Nanobody variants against the mutator protein MutT4

The target is the mutator protein MutT4: MNQVVRVGVAVIVMHDNKILLGERIGAHGANTWATPGGHLEFGETVEQCAVREVAEETGLTVTNIRKLDFTNDIFSAENKHYITLYVRAKYEGGEPVNKEPNKCLQWRWCDINNLPSPLFTSLKNYLTQGVLPTQD

The starting nanobody is: QLQLVESGGGLVQAGGSMRLSCAASRNIDFYIMGWHRQAPGKQRELVAKIILSSTDYADSVKGRFTISRDNTKNTVYLQMNSLKVEDTAVYYCAAYNLLLLEIYWGQGTQVTVSS

Backbone model:
């Protein structure tokens, strides 16, 4: 039995003050809200992964991938460990279509001042690890 | 447009206590909230920060200051105990949102600790 650290890409897609979140179903992180994303595949750039996962899951086209930060997500109860790379992507219009209904119940544009609950652990970790700027 | 309003500053004797309040104009549940201070001629420094239930403090104030929040009132507090003359500064409330990548500052409140 090999325990491995996996690499994921999570894509922050913003439109005005709203973030695109999906309600997860299935085994890992069920009944929580997360960004689109998935595993970084062998030979794939982070930007390629971000564009691919958003398209596969929502049908949306995103561009201008900007790297933000990463989280070190340890799921002891599930015996899983991810490094999750957070990126921001430019929304190019259109409505999300739920293209993977066995993994996601719905996609929603969520007001960042009233996020749905509960958030997927990785997204919560991202939101809580930031450094508060001192000035300017 | 998040607005932050500090209150509670003033003059206090060394060894005394003071509580600062920062009222936010909107929900702050997923903002990193913090207190910074700037003494005359010095750079502004982080004093304490809070996000959800996680807190962090500058070494110079650990054990004396406590940051807390009441999300039902959209308010963050800084309880300052065992105050020293070197705690004299303008104290600023700050809020940072990692999704917007924007920081918001209050106007500041003066804290003066007299010997």
């Amino acid at each position: 039995m090999n325990q491995v650290v996996r690499v994921g890409v999570a894509v922050i897609v913003m439109h005005d003050n709203k973030i695109l979140l999906g309600e997860r179903i299935g085994a890992h992180g069920a009944n929580t809200w997360a960004t689109p994303g998935g595993h970084l595949e062998f030979g794939e750039t982070v930007e390629q992964c971000a564009v691919r996962e958003v398209a596969e899951e929502t049908g949306l086209t995103v561009t201008n991938i900007r790297k933000l930060d990463f989280t070190n997500d340890i799921f002891s109860a599930e015996n899983k460990h991810y490094i999750t790379l957070y990126v921001r992507a430019k929304y190019e219009g259109g409505e999300p279509v739920n293209k993977e209904p066995n993994k996601c119940l719905q996609w929603r544009w969520c007001d960042i001042n009233n996020l749905p609950s509960p958030l997927f652990t990785s997204l919560k970790n991202y939101l809580t690890q930031g450094v508060l700027p001192t000035q300017d | 447009q998040l607005q932050l309003v500090e209150s509670g500053g003033g003059l206090v004797q060394a060894g005394g206590s003071m509580r600062l309040s920062c009222a936010a104009s909107r929900n702050i549940d997923f903002y990193i909230m913090g207190w910074h201070r700037q003494a005359p001629g010095k750079q502004r420094e982080l004093v304490a920060k809070i996000i959800l239930s996680s807190t962090d403090y500058a070494d110079s104030v650990k054990g004396r200051f406590t940051i807390s929040r009441d999300n039902t009132k959209n308010t963050v507090y800084l309880q300052m105990n065992s105050l020293k003359v070197e705690d004299t500064a303008v104290y600023y409330c700050a809020a940072y949102n990692l999704l917007l990548l924007e920081i918001y500052w209050g106007q500041g409140t003066q804290v003066t600790v007299s010997s």

Numbering runs sequentially along each chain, not by an antibody scheme. The site on MutT4 is largely hydrophobic. A helix carrying Tyr126, Leu127 and Thr128 leads into a tail that includes Gly130, Val131, Leu132 and Pro133. Beside it lie a loop bearing Ile112, Asn113, Leu115 and Leu119, and strands that supply Ile12, Ile19 and Arg88. The nanobody meets this surface with all three CDR loops and some framework residues.

All structures and binding changes here are computed predictions, not experimental observations. Each trial mutates the nanobody and compares it with the parent sequence, meaning the best design up to that point.

The first trial is Leu99Asp in CDR3, where the leucine nestles among the target's Ile12, Ile19, Ile112 and Leu127 and its backbone hydrogen-bonds to Arg88. Due to this mutation, the predicted interaction is severely undermined. No reliable binding pose emerges, probably because burying a carboxylate among hydrocarbon side chains costs too much.

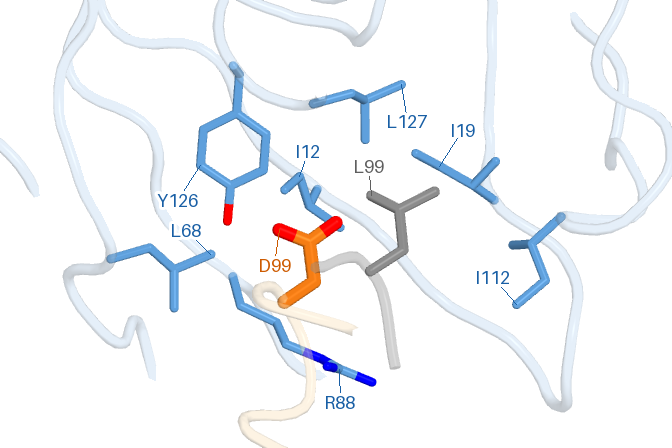
Leu99Asp is overlaid on the parent pose near target Ile12, Ile19, Ile112 and Leu127, with the old side chain gray, the new one orange and target residues blue. Here and below, any dashes link polar atoms that lie close in one sampled model; the discussion ignores those that don't recur across predictions.

Ile51Leu changes a CDR2 residue that rests against target Thr128. If I had to sum up its prediction in a word, it would be worse. The variant cannot be placed with confidence. The two side chains are isomers, so I suspect that the beta-branched shape of isoleucine matters here.

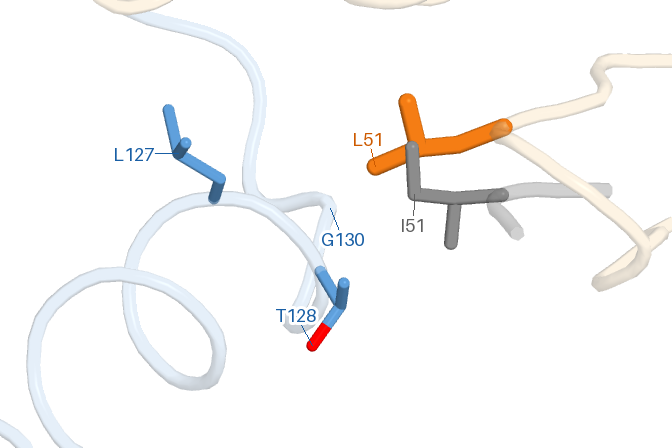
Ile51Leu is shown beside target Leu127, Thr128 and Gly130.

Next come Phe30Ile, Gly34Ser and Tyr96His together. Phe30 covers the target's Leu115, Leu119 and Leu127, Gly34 grazes its Leu132, and Tyr96 lies against its Leu132 and Pro133. The combination is likely a large setback, and it yields no dependable pose. Shrinking two aromatic residues could strip away hydrophobic contact, though the three effects cannot be separated.

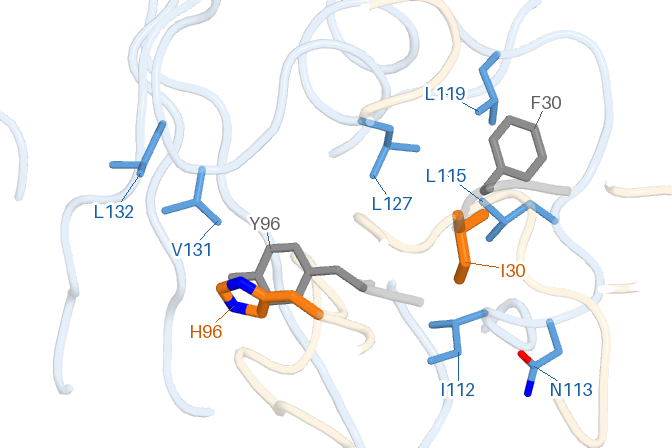
Phe30Ile and Tyr96His are shown with target Leu115, Leu119, Leu127 and Leu132.

Lys49Ser replaces a CDR2 lysine that hydrogen-bonds to the backbone of target Gly130. Set against the parent sequence, this variant is predicted to be a far stronger binder, and it is carried forward. Ser49 sits against target Leu132, and binder Ile32 gains contact with target Val131, while binder Tyr96 and Leu98 let go of target Leu132 and Gly130, respectively. My reading is that a long, charged side chain beside this hydrophobic tail costs more than its hydrogen bond returns.

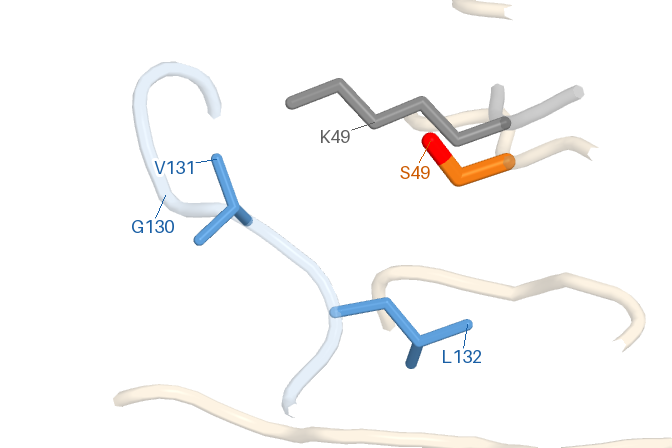
Lys49Ser is shown next to target Gly130, Val131 and Leu132.

Leu98Tyr alters a CDR3 leucine that leans on target Tyr126 and Leu127. Introduced into the parent sequence, it produces a loss in computed binding. The tyrosine touches the target's Tyr126 and Gly130 and makes a backbone hydrogen bond to the former, but gives up its contact with target Leu127. The rigid ring may fit the end of the helix less well than an aliphatic chain.

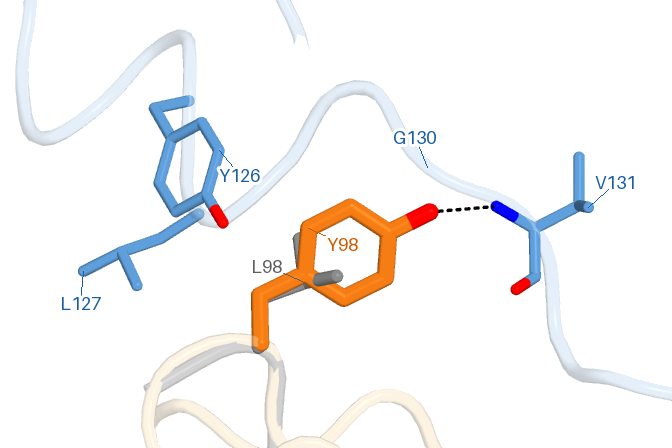
Leu98Tyr is shown with target Tyr126, Leu127, Gly130 and Val131.

Tyr31Phe removes the hydroxyl from a CDR1 residue that hydrogen-bonds to target Asn113. The modelled interaction is essentially undisturbed, and the parent sequence keeps tyrosine. The phenylalanine settles on target Ile112, and among several shifts elsewhere, the backbone of binder Asn27 bonds to target Asn113, which may compensate.

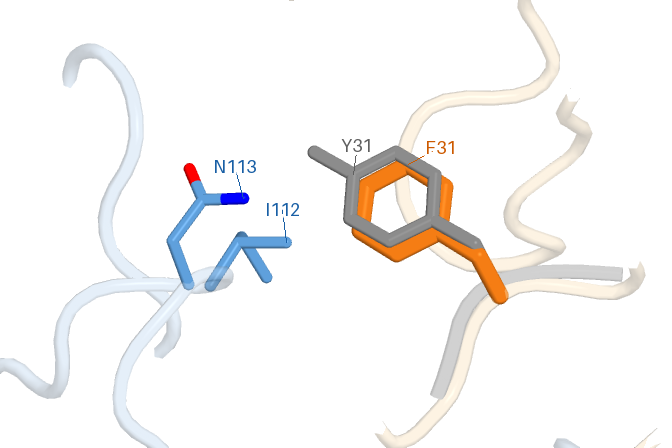
Tyr31Phe is shown beside target Ile112 and Asn113.

Gly34Pro puts a ring where the glycine only brushes target Leu132. In a word, the prediction is worse. Proline does reach that leucine, but binder His36 loses its contacts with target Leu132 and Pro133, and binder Ile32 parts from target Val131. The added bulk or backbone constraint seems to disturb its neighbors' hold on the tail.

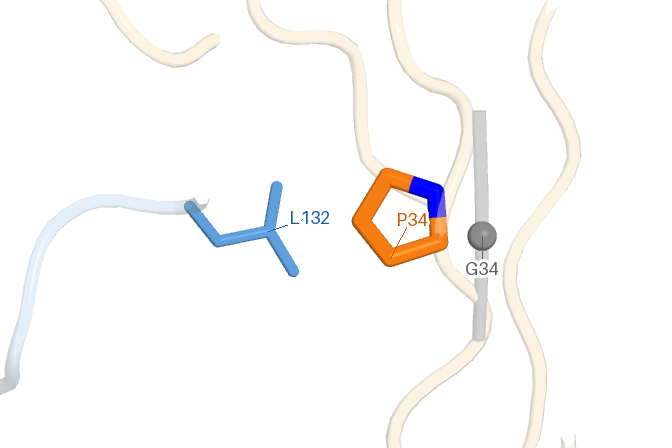
Gly34Pro is shown against target Leu132.

The next trial combines Ile32Val, Ser49Lys and Leu98Arg. Ile32 spans target Gly130 to Leu132, Ser49 meets target Leu132, and Leu98 touches target Tyr126 and Leu127. This set is likely a setback. Yet Arg98 forms a salt bridge with target Asp69 and hydrogen bonds with target Tyr126, and Lys49 regains its bond to target Gly130, while Val32 retains only target Leu132. The returning lysine is a reasonable suspect, given its earlier comparison with serine, but it is not isolated here.

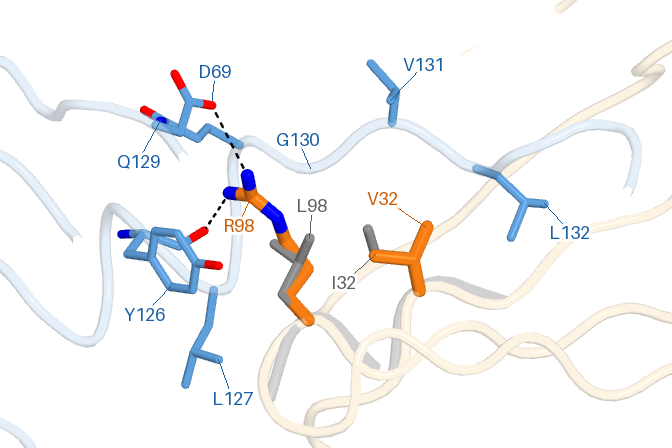
Leu98Arg and Ile32Val are shown with target Asp69, Tyr126, Leu127 and Leu132.

Asn27Asp, Ser49Thr and Leu100Gly follow. Asn27 skims target Asn113, Ser49 contacts target Leu132, and Leu100 rests on target Ile112. Compared with the parent sequence, the variant is expected to bind far more weakly. Its pose is uncertain, so contacts cannot tell us whether the new charge, the branched threonine or a floppier CDR3 is responsible.

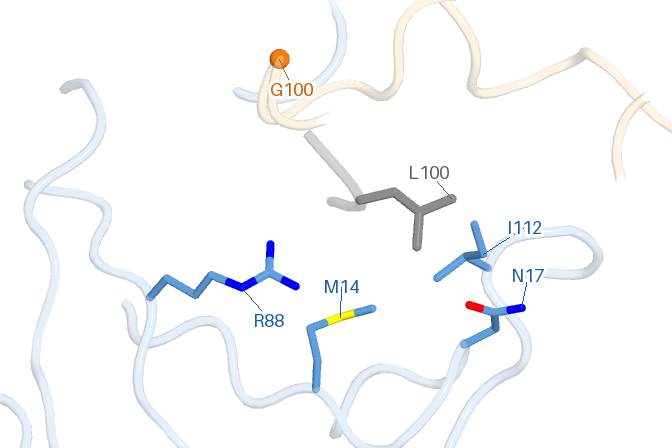
Leu100Gly is overlaid on the parent pose near target Met14, Asn17, Arg88 and Ile112.

Ser49Met, Ala95Trp and Leu101Tyr all add bulk. Ser49 lies against target Leu132, which Ala95 scarcely reaches, and Leu101 is at the fringe of target Arg66, Leu68 and Arg88. Together they produce a large loss in predicted binding, with no credible pose. Crowding is plausible, either at the interface or within the nanobody itself.

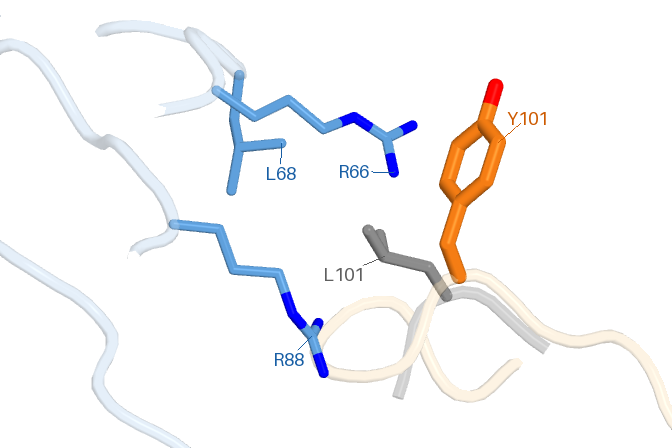
Leu101Tyr is overlaid on the parent pose near target Arg66, Leu68 and Arg88.

Phe30Tyr, Ile32Val and Leu98Met are tried together. Phe30 sits on the target's cluster of Leu115, Leu119 and Leu127, Ile32 on its Gly130 to Leu132, and Leu98 on its Tyr126 and Leu127. With these mutations the modelled interaction is reinforced, and all three enter the parent sequence. Tyr30 and Val32 keep their predecessors' partners. So does Met98, which adds contact with target Gly130 and a backbone hydrogen bond to target Tyr126. Flexible methionine may follow the end of the helix more closely, although this trial alone cannot assign credit.

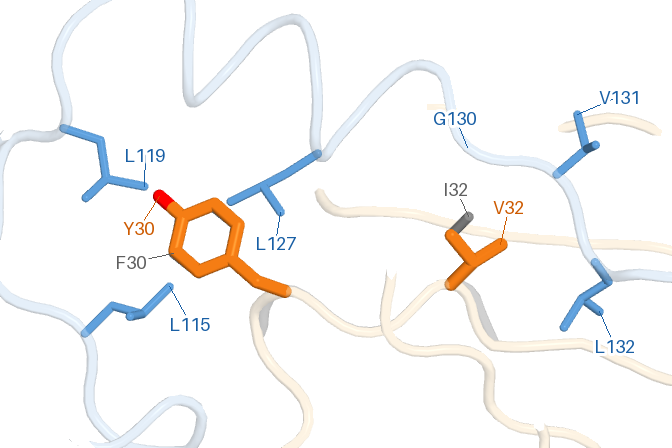
Phe30Tyr and Ile32Val are shown with target Leu115, Leu119, Leu127 and Gly130 to Leu132.

Ser53Asp adds a charge at a CDR2 position with no persistent target contact. My one word for the computed result is neutral, and serine stays. The aspartate finds no partner either and presumably remains in solvent, although binder Tyr31 loses some contact with target Asn113.

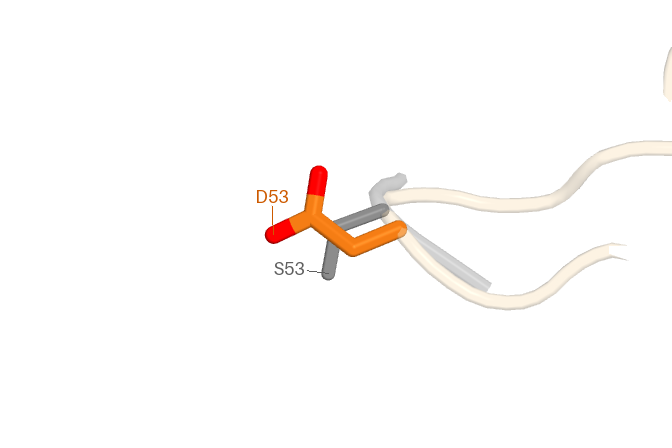
Ser53Asp is shown with no target residue close enough to draw.

Ala94Lys, Leu99Tyr and Ile103Ala all fall in CDR3. Ala94 touches target Leu132, Leu99 occupies the pocket lined by target Ile12, Ile19, Ile112 and Leu127, and Ile103 meets target Pro133. The trio is likely a major setback, and no trustworthy complex results. Each could contribute: lysine brings charge to the tail, tyrosine may overfill the pocket, and alanine offers less surface.

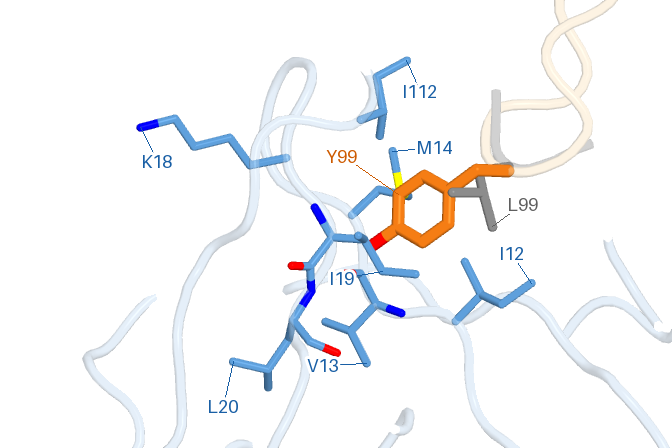
Leu99Tyr is overlaid on the parent pose among target Ile12, Met14, Ile19 and Ile112.

Another trial joins Arg26Gln, Ser49Leu and Ala95Ser. Arg26 lies against target Asn113 and Ser49 against target Leu132, with Ala95 just in reach of the same leucine. Set against the parent sequence, this variant is a far weaker binder in the prediction. Gln26 hydrogen-bonds to target Asn113, Leu49 only grazes target Leu132, and Ser95 has no lasting contact. These modest changes do not explain so large a loss, though it fits a preference for a small residue at binder position 49.

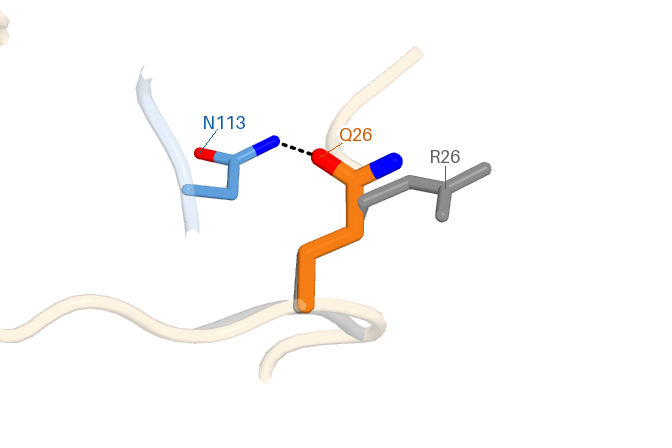
Arg26Gln is shown beside target Asn113.

Leu100Thr changes the CDR3 leucine that rests on target Ile112. Introduced into the parent sequence, it produces a gain in predicted binding and is kept. Thr100 gives up that contact, and its backbone hydrogen-bonds to target Arg88. Since the bond comes from the main chain, the smaller, more polar side chain may help indirectly, by letting the loop settle toward the arginine.

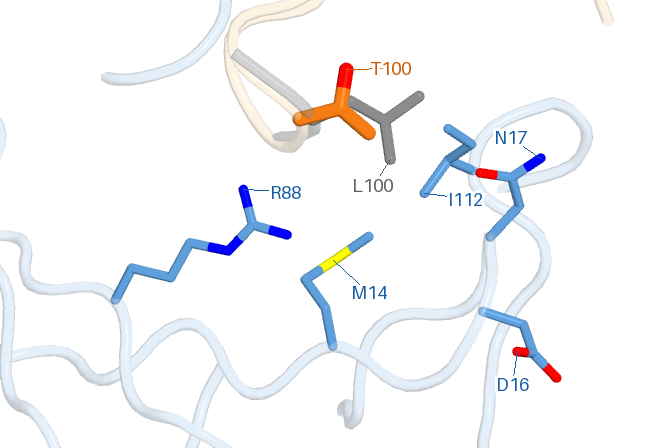
Leu100Thr is shown with target Met14, Asn17, Arg88 and Ile112.

Tyr30Gly removes the CDR1 ring lying across target Leu115, Leu119 and Leu127. Due to this mutation, the computed interaction is badly undermined. Glycine makes no stable contact, and binder Asn27 and Tyr31 no longer press against target Asn113. New contacts elsewhere with target Val131 and Leu115 apparently cannot replace the ring, and glycine may also loosen the loop.

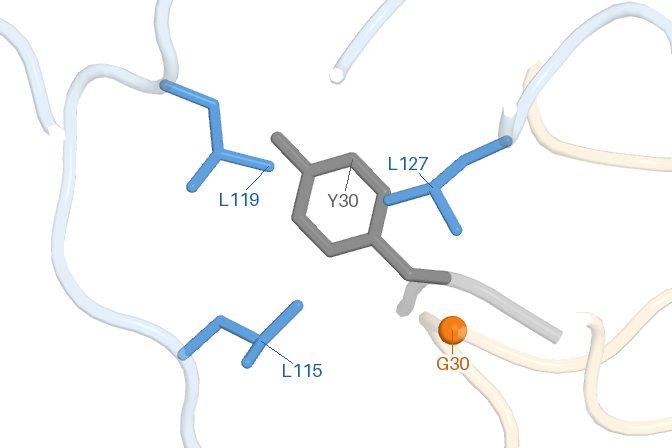
Tyr30Gly is shown over target Leu115, Leu119 and Leu127.

Met98Leu restores the original residue where methionine touches target Tyr126, Leu127 and Gly130. Summed up in a word, the prediction is worse, so methionine stays. The leucine keeps the backbone hydrogen bond to target Tyr126 but misses target Leu127. In an earlier parent it reached that residue and missed target Gly130 instead, which suggests that the unbranched methionine spans both more easily.

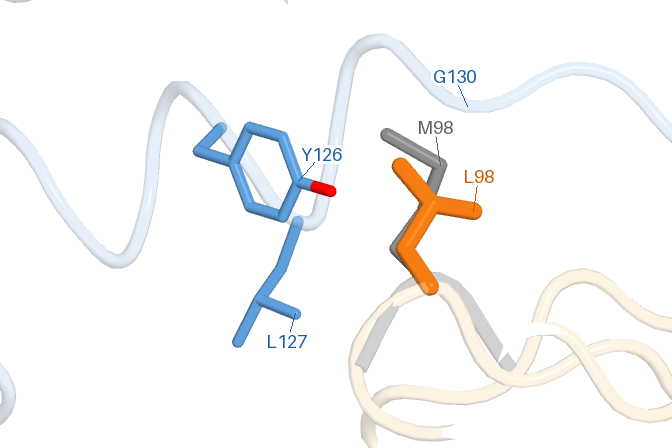
Met98Leu is shown beside target Tyr126, Leu127 and Gly130.

Asn97Ser shortens a CDR3 residue that makes only glancing contact with target Ile112. It is likely a wash, and is not adopted. Serine's contact is just as marginal, so neither side chain seems to contribute much.

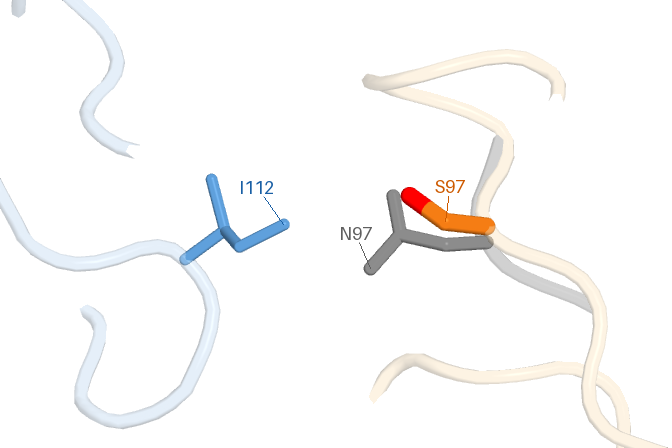
Asn97Ser is shown near target Ile112.

The best design overall carries Phe30Tyr, Ile32Val, Lys49Ser, Leu98Met and Leu100Thr, and is predicted to bind far better than the starting nanobody.

Its sequence is: QLQLVESGGGLVQAGGSMRLSCAASRNIDYYVMGWHRQAPGKQRELVASIILSSTDYADSVKGRFTISRDNTKNTVYLQMNSLKVEDTAVYYCAAYNMLTLEIYWGQGTQVTVSS

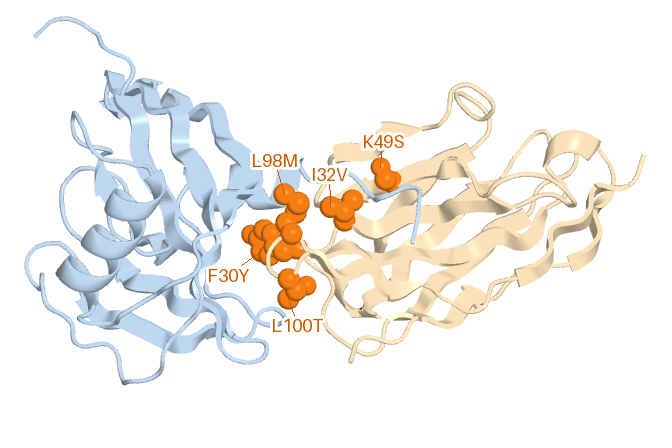
The final complex is shown with the target pale blue, the binder pale orange and the side chains that differ from the start as orange spheres.

Against MutT4, the predictions favor closely fitted hydrophobic side chains. On the binder, that means leucine at 99 for the pocket formed by target Ile12, Ile19, Ile112 and Leu127, an aromatic ring at 30 over the target's leucine cluster, and methionine at 98 along the end of the helix. Isoleucine is preferred to leucine at 51, against target Thr128, and threonine to leucine at 100, near target Arg88. The target's Leu132 appears best accommodated by small binder residues, Ser49, Gly34 and Ala94, with Val32, His36 and Leu46 around them. Binder positions 31, 53 and 97 tolerate the substitutions tried.

The predictions argue against a negative charge at binder position 99, removing the side chain at 30, tyrosine at 98, proline at 34 and lysine at 49. Other residues larger than serine at 49 also look unpromising, though they appear only alongside other mutations. An extra hydrogen bond or salt bridge is no assurance of better predicted binding here, particularly when it comes with poorer packing against the target's Leu127 or its tail.